Student: The starting design is an antibody Fv against the divalent-cation tolerance protein CutA from unclassified Candidatus Hadarchaeia.

Target: MFSIVLTTVKDRREANRISRALVSEKLAACVSIIPNVSSVYRWQGRVEKSREMILVIKTATKKMERLTSRIRELHSYQVPEIISLKVQGGLPQYLKWLKESLD

Starting design: VH: QVHLVQSGSELKKPGASVKVSCKASGYTFTNSKMKWVRQAPGQGLEWMGWIFPGTGFTAYAQGFTGRFVFSLDTSVDTAFLEISSLKTEDTGIYYCATTDPRQLNTRHANNFSMTVWGRGTLVTVSS VL: QSVLTQPPSASGTPGQSVNISCSGSSSIDEESYVYWYQQLPGTAPKLLIYRDNERPSGVPDRFSGSKSDTSASLAISGLRSEDEADYYCATEADDGLNLLFGGGTKLTVL

Computed backbone of the complex, before any changes:
Amino acid sequence: MFSIVLTTVKDRREANRISRALVSEKLAACVSIIPNVSSVYRWQGRVEKSREMILVIKTATKKMERLTSRIRELHSYQVPEIISLKVQGGLPQYLKWLKESLD
Amino acid sequence: QVHLVQSGSELKKPGASVKVSCKASGYTFTNSKMKWVRQAPGQGLEWMGWIFPGTGFTAYAQGFTGRFVFSLDTSVDTAFLEISSLKTEDTGIYYCATTDPRQLNTRHANNFSMTVWGRGTLVTVSS
Amino acid sequence: QSVLTQPPSASGTPGQSVNISCSGSSSIDEESYVYWYQQLPGTAPKLLIYRDNERPSGVPDRFSGSKSDTSASLAISGLRSEDEADYYCATEADDGLNLLFGGGTKLTVL
């Protein structure tokens, strides 16, 4: 069982730092970085906008608790966005590689 | 209201140890990093590092990786700073600090936006 | 060797404006955030500016921050006697986990 985890970070230095740590520590098999994201949200009665990057993190569902804790440790935001999606399926050879990368 | 209450002043001799406490209230203790800052007499602020109560993970600034230990008692929402083998140059005020994002204009305020501080604990090391 | 350099002192008279500089050629750039802390005599520091130029709730708009190239500045307009304090700039250390404080500027209001 695999999961995709999404988190947003403030800049490329943070994106690279978190991505390297998660992959090297085998908490993620792969992290894709999407730059130039505009986030629009309500905060304290106002609509706010922030420029961010999204990390798309591919991992095993069993790693989720440790992965979430590690992101919170490394993340500069006080309350970071960390949400997950279950992987319904995929190319068998890719999923095999994903599993082996986390062993 | 978020509050940080620090333990009282300490007078110690060189070579002794001290343990400063910082009791948190008004938020979920395991959700926010606790930062430690030193200020020697007549000197500026010096960053020491932080501990994350959610996991116990610590980050120490350069120069604070030896005799300085951050720890926790999550049963009473308290962070600790322990200094061993005290030296006279350890004399100073030790602050704990954290972030209450409700005081900020963005959900994306980072851990260095320290909106809440303890009053400080004076540690005096003299022979 | 990351260093944030501030003038050790600054002064002004009530009603004037004052600028306090913060220089860090290896620490301050377009992506790093600069913070300013005010420390009134005998008290704990107080966050004055975050994210280069933002003010927390309760900080009056006569305090403003700016950042350009490898430096930052705190501007205080309409100077008042209660502004007499030490002011520290700060920024992220290169490791992204720790903070770096400037040496502080003592502001005297004459």

How does it sit?

Tutor: Every structure and binding outcome here is computed, not measured. H: and L: mark the binder's heavy and light chains, target residues have no prefix, and numbering is sequential along each chain.

CDR-H3 lies along Y41, W43 and the loop from H75 to V79. CDR-H1 and CDR-H2 meet the helix carrying R72 and E73, while the light chain reaches K10, D11 and L74. Each trial mutates the best design so far, the template.

Student: H:R107 rests on Y41 and W43 and hydrogen-bonds to V79's backbone. H:H108 touches Y41, E52 and Y77 and bonds to S50. Is H:R107->P/H:H108->R positive, negative or null for affinity?

Tutor: Null, by prediction. Proline keeps the aromatic contacts without the V79 bond, and arginine trades the S50 bond for a salt bridge to E52. Gains and losses may cancel.

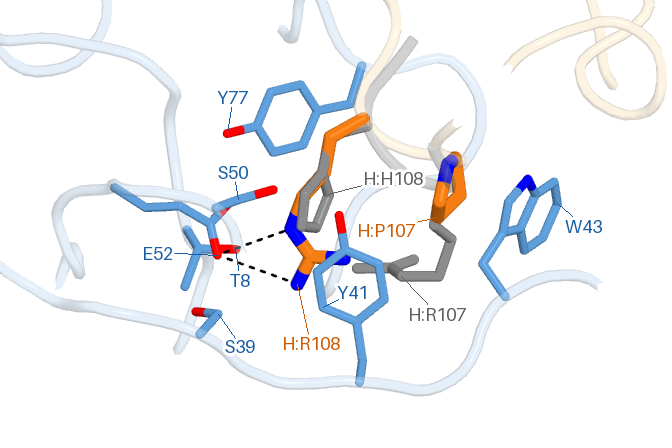
H:R107->P/H:H108->R near Y41, W43 and E52, with old side chains gray, new ones orange and target residues blue. These views use one predicted model apiece and draw its polar contacts as dashes; only those that persist from model to model count as bonds in the text.

Student: H:N111 hydrogen-bonds to the backbones of H75 and S76, and L:E92 pairs with K10. After H:N111->P/L:E92->D, is binding up, down or flat?

Tutor: Down, as modelled. Proline, lacking an amide hydrogen, merely rests on S76, and the shorter aspartate loses K10. Either loss could be responsible.

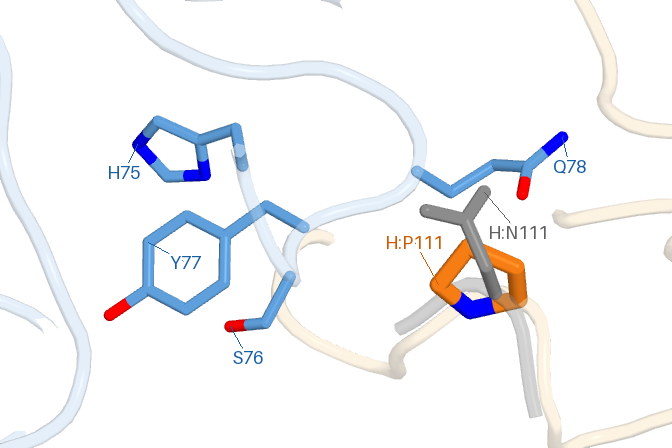
H:N111->P beside H75 and S76.

Student: H:N110 lies against S76. Does H:N110->T make a better, worse or equivalent binder?

Tutor: A better predicted binder, and the new template. Threonine touches K10 as well as S76, so its branched side chain probably fills this spot more snugly.

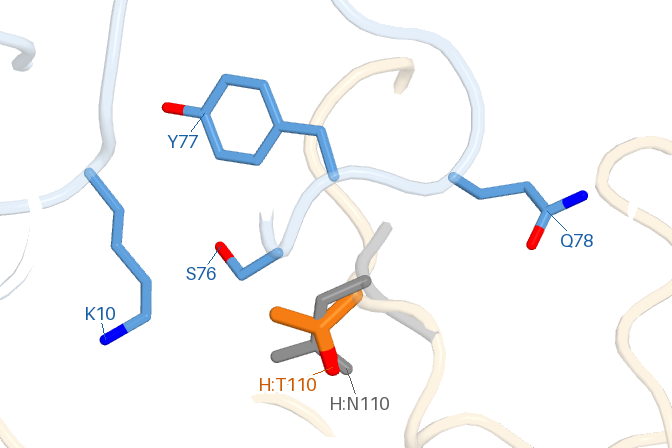
H:N110->T beside K10 and S76.

Student: L:D95 grazes R17, and L:L97 sits against L74. Should L:D95->M/L:L97->M enhance or reduce affinity?

Tutor: It is expected to do neither, so the template stays. L:M97 touches R17 and L74, and L:M95 gains a backbone bond to R17 as L:G96 loses one, perhaps an even exchange.

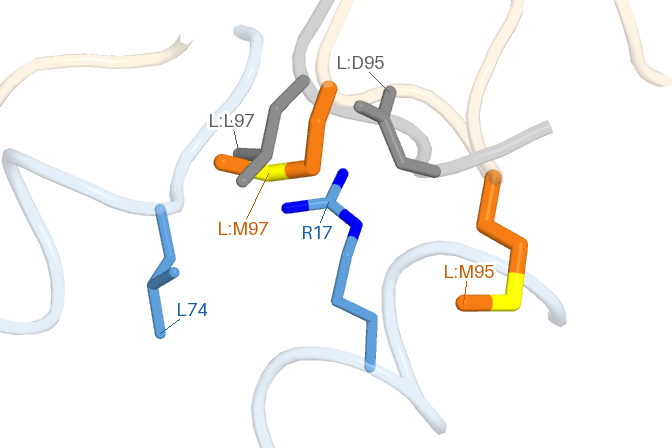
L:D95->M/L:L97->M near R17 and L74.

Student: H:T110 contacts K10 and S76, while L:S32 brushes R13. Does H:T110->F/L:S32->Q outperform the template?

Tutor: No, it is predicted to underperform. Phenylalanine keeps K10 but exchanges S76 for Y77. Glutamine still hardly reaches R13, and L:D29 loses its salt bridge there. The ring may be too bulky, though neither mutation is tested alone.

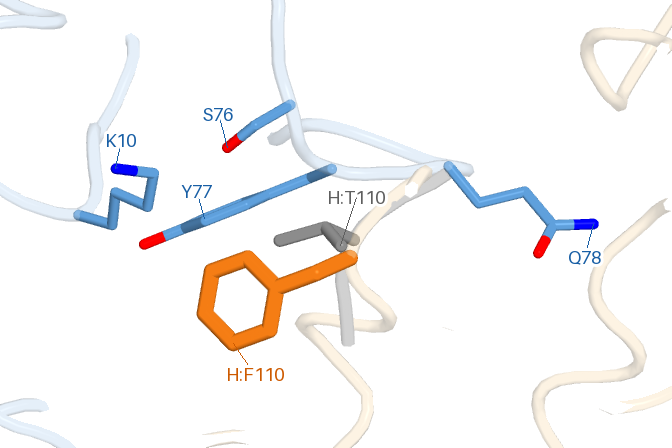
H:T110->F among K10, S76 and Y77.

Student: H:R107 engages Y41, W43 and V79, and H:H108 engages Y41, S50, E52 and Y77. How would you rate H:R107->P/H:H108->Q?

Tutor: Negative, by prediction. Proline contacts W43 and V79 but leaves Y41. Glutamine hydrogen-bonds to S50 and E52 but no longer packs against them. Since this proline is tolerated beside arginine, I suspect the glutamine or the pairing.

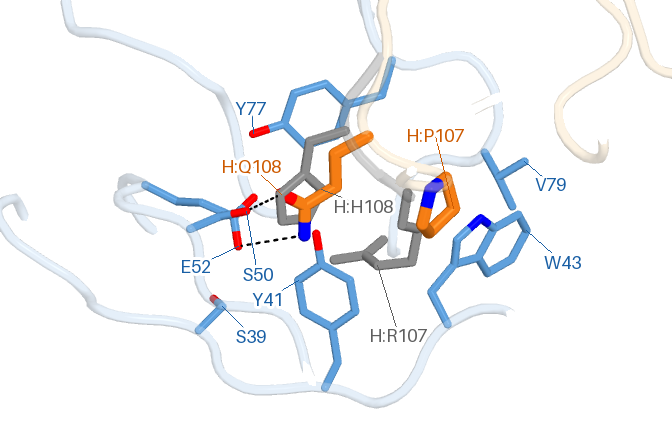
H:R107->P/H:H108->Q near Y41, W43, S50 and E52.

Student: H:N31 skims R72 and Q78, and H:L104's backbone bonds to W43. Up, down or flat with H:N31->G/H:L104->K?

Tutor: Down, in the model. Glycine stays peripheral, while lysine loses the W43 bond. Nearby CDR-H3 contacts with Y41, W43 and Q44 also disappear, suggesting that the pair unsettles this loop.

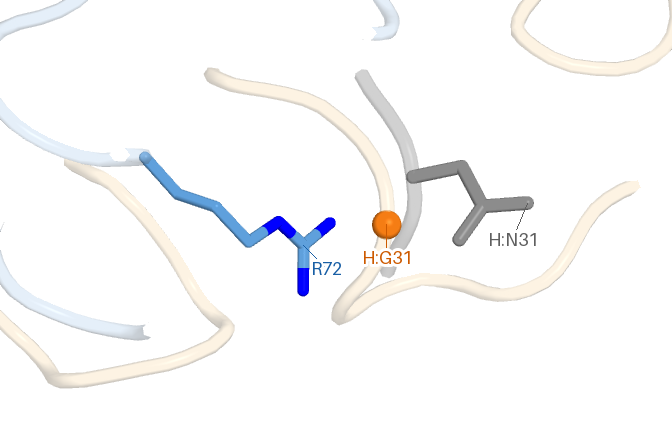
H:N31->G beside R72.

Student: H:P101 rests on W43 and Q78, and H:N111 bonds to the H75 and S76 backbones. Is H:P101->L/H:N111->S better, worse or equivalent?

Tutor: Better, as computed, and both mutations join the template. Leucine additionally reaches V79, while serine keeps just the backbone bond to S76. Fuller hydrophobic packing is a plausible reason, but the two contributions aren't separated.

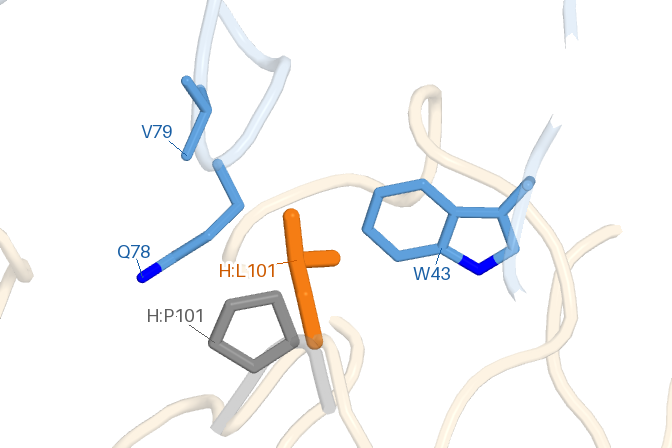
H:P101->L against W43, Q78 and V79.

Student: H:F57 leans on E73, and L:D95 grazes R17. Is H:F57->Y/L:D95->Y enhancing or reducing?

Tutor: Expected to be reducing. H:Y57 keeps E73 and L:Y95 makes a backbone bond to R17, but L:G96 loses R17 and L:L97 loses L74. A disturbed CDR-L3 may be the cost.

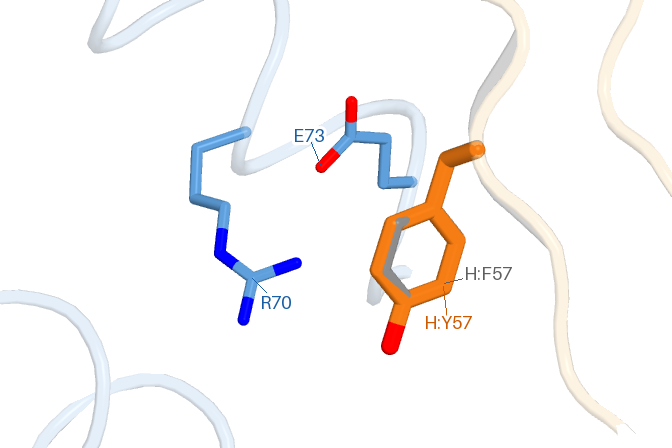
H:F57->Y near R70 and E73.

Student: With H:F57 on E73 and L:L97 on L74, would H:F57->R/L:L97->H outperform the template?

Tutor: No, its predicted binding is weaker. Arginine forms a salt bridge with E73 but approaches the positive R70, and histidine scarcely reaches L74. Repulsion, lost packing or both could outweigh the bridge.

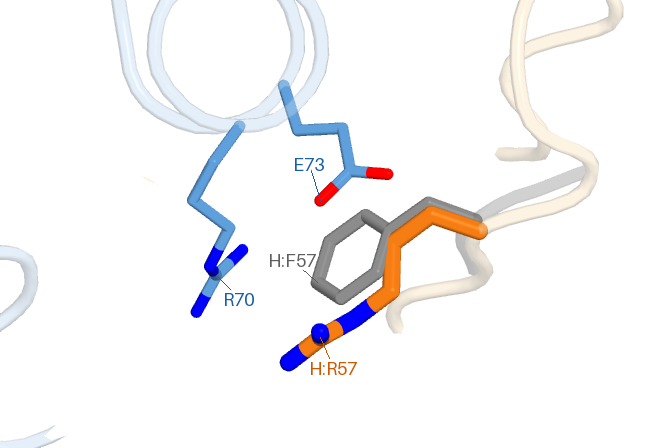
H:F57->R near R70 and E73.

Student: H:K33 hydrogen-bonds to the E73 and H75 backbones, and H:L104's backbone bonds to W43. How does H:K33->Y/H:L104->V rate?

Tutor: Strongly negative, by prediction. Valine preserves the W43 bond, but tyrosine gives up both lysine bonds for R72's backbone and contact with Q78. Lysine's positive tip probably suits the carbonyls exposed at this helix end.

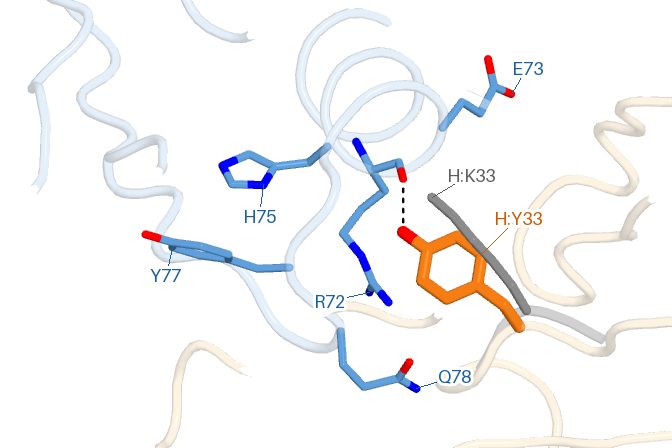
H:K33->Y among R72, E73, H75 and Q78.

Student: Back to H:F57, against E73. Is binding up, down or flat with H:F57->Y alone?

Tutor: Flat, as modelled, so phenylalanine stays. Either ring covers E73. That points to L:D95->Y, or the combination, as the problem in the earlier pair.

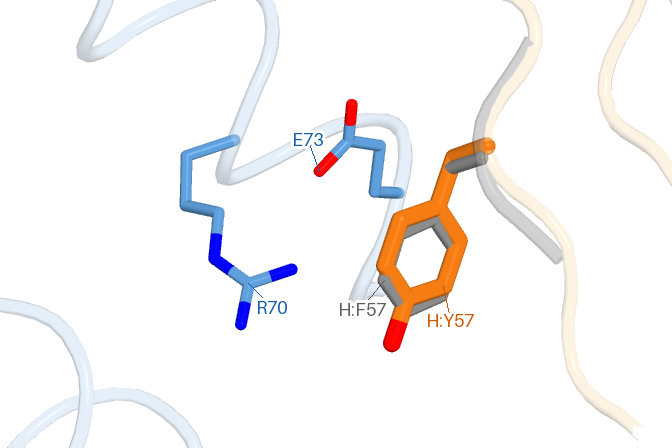
H:F57->Y alone, beside R70 and E73.

Student: L:G96 has a backbone bond to R17. Is L:G96->D better, worse or equivalent?

Tutor: Equivalent, as computed. Aspartate touches R13 and R17 and forms a salt bridge with R13. Losing the backbone bond, and H:T110's contact with K10, may offset that.

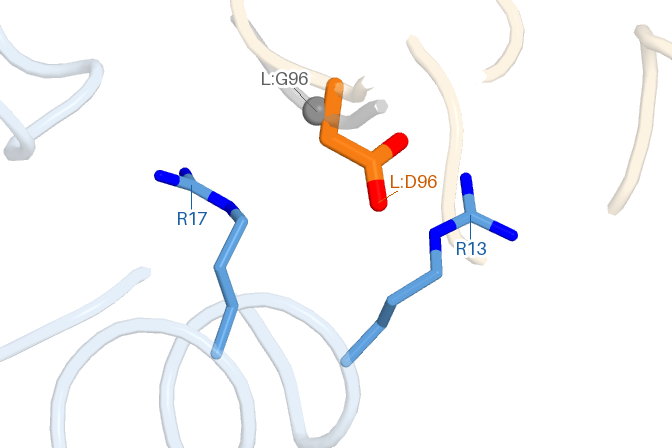
L:G96->D near R13 and R17.

Student: H:S111 pairs with S76, backbone to backbone. Should H:S111->M enhance or reduce affinity?

Tutor: Neither is expected. Methionine keeps the same bond, suggesting that the main chain matters most here.

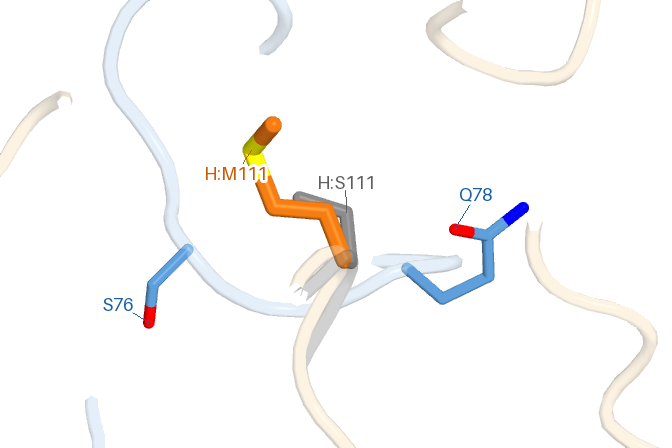
H:S111->M near S76 and Q78.

Student: H:T99 touches Q78 and bonds to it through its backbone. Does H:T99->G outperform the template?

Tutor: No, predicted performance is on par. Glycine retains the backbone bond, though the packing and H:S32's bond to Q78 go. The threonine side chain seems dispensable.

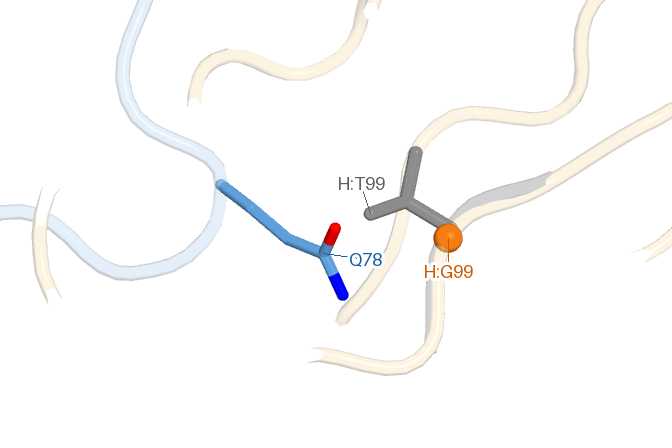
H:T99->G beside Q78.

Student: H:R102's backbone bonds to Q44. Is H:R102->E positive, negative or null?

Tutor: Null, in the model. The bond survives the charge reversal, presumably because it doesn't involve this side chain.

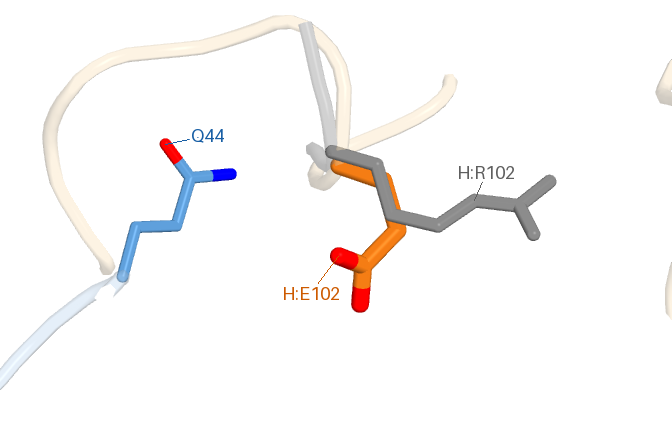
H:R102->E beside Q44.

Student: H:K33 holds the E73 and H75 backbones, and H:T99 touches and bonds to Q78. Up, down or flat after H:K33->Y/H:T99->N?

Tutor: Far down, by prediction. Tyrosine bonds to R72 and both new residues touch Q78, but the original hydrogen bonds vanish. Both large drops share H:K33->Y, making it the likely cause, although it never appears alone.

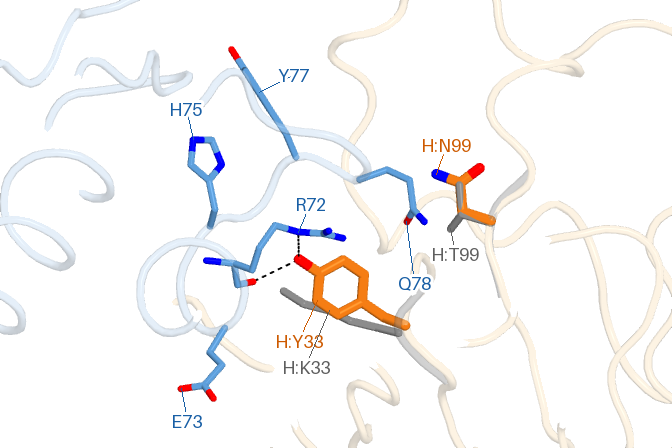
H:K33->Y/H:T99->N among R72, E73, H75 and Q78.

Student: Which design is best overall?

Tutor: The one carrying H:P101->L/H:N110->T/H:N111->S. It is predicted to bind far better than the start, with a confidently modelled interface.

Final design: VH: QVHLVQSGSELKKPGASVKVSCKASGYTFTNSKMKWVRQAPGQGLEWMGWIFPGTGFTAYAQGFTGRFVFSLDTSVDTAFLEISSLKTEDTGIYYCATTDLRQLNTRHATSFSMTVWGRGTLVTVSS VL: QSVLTQPPSASGTPGQSVNISCSGSSSIDEESYVYWYQQLPGTAPKLLIYRDNERPSGVPDRFSGSKSDTSASLAISGLRSEDEADYYCATEADDGLNLLFGGGTKLTVL

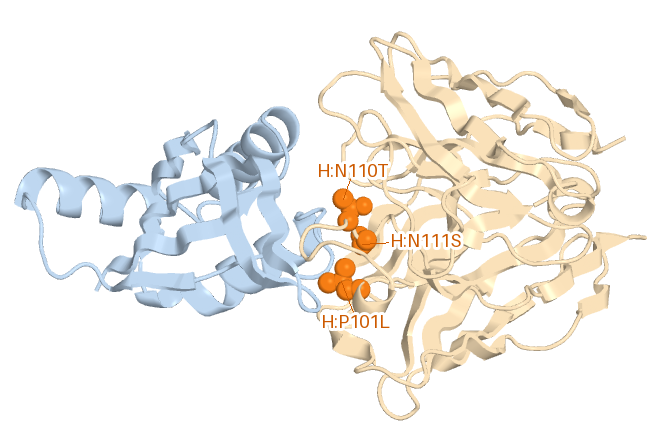
The whole final complex, with the target pale blue, the binder pale orange and side chains that differ from the start as orange spheres.

Student: What does this target want from a binder?

Tutor: The predictions favor a CDR-H3 that follows Y41, W43 and the H75 to V79 loop, with backbone bonds from H:R102, H:L104, H:A109 and H:S111. The preferred design puts hydrophobic H:L101 against W43 and V79, and small, branched H:T110 against K10 and S76. H:R107 and H:H108 cover the aromatic patch around Y41.

Outside that loop, they favor positive H:K33 at the helix end, an aromatic ring like H:F57 over E73, an acid as long as L:E92 for K10, and a nonpolar side chain like L:L97 on L74.

Above all, they argue against tyrosine in place of H:K33. They also caution against H:N111->P, H:T110->F, H:L104->K, L:D95->Y and positive charge near R70, though all these warnings come from paired mutations. A new salt bridge is not enough to improve predicted binding, so preserve the backbone bonds and seek closer packing around them.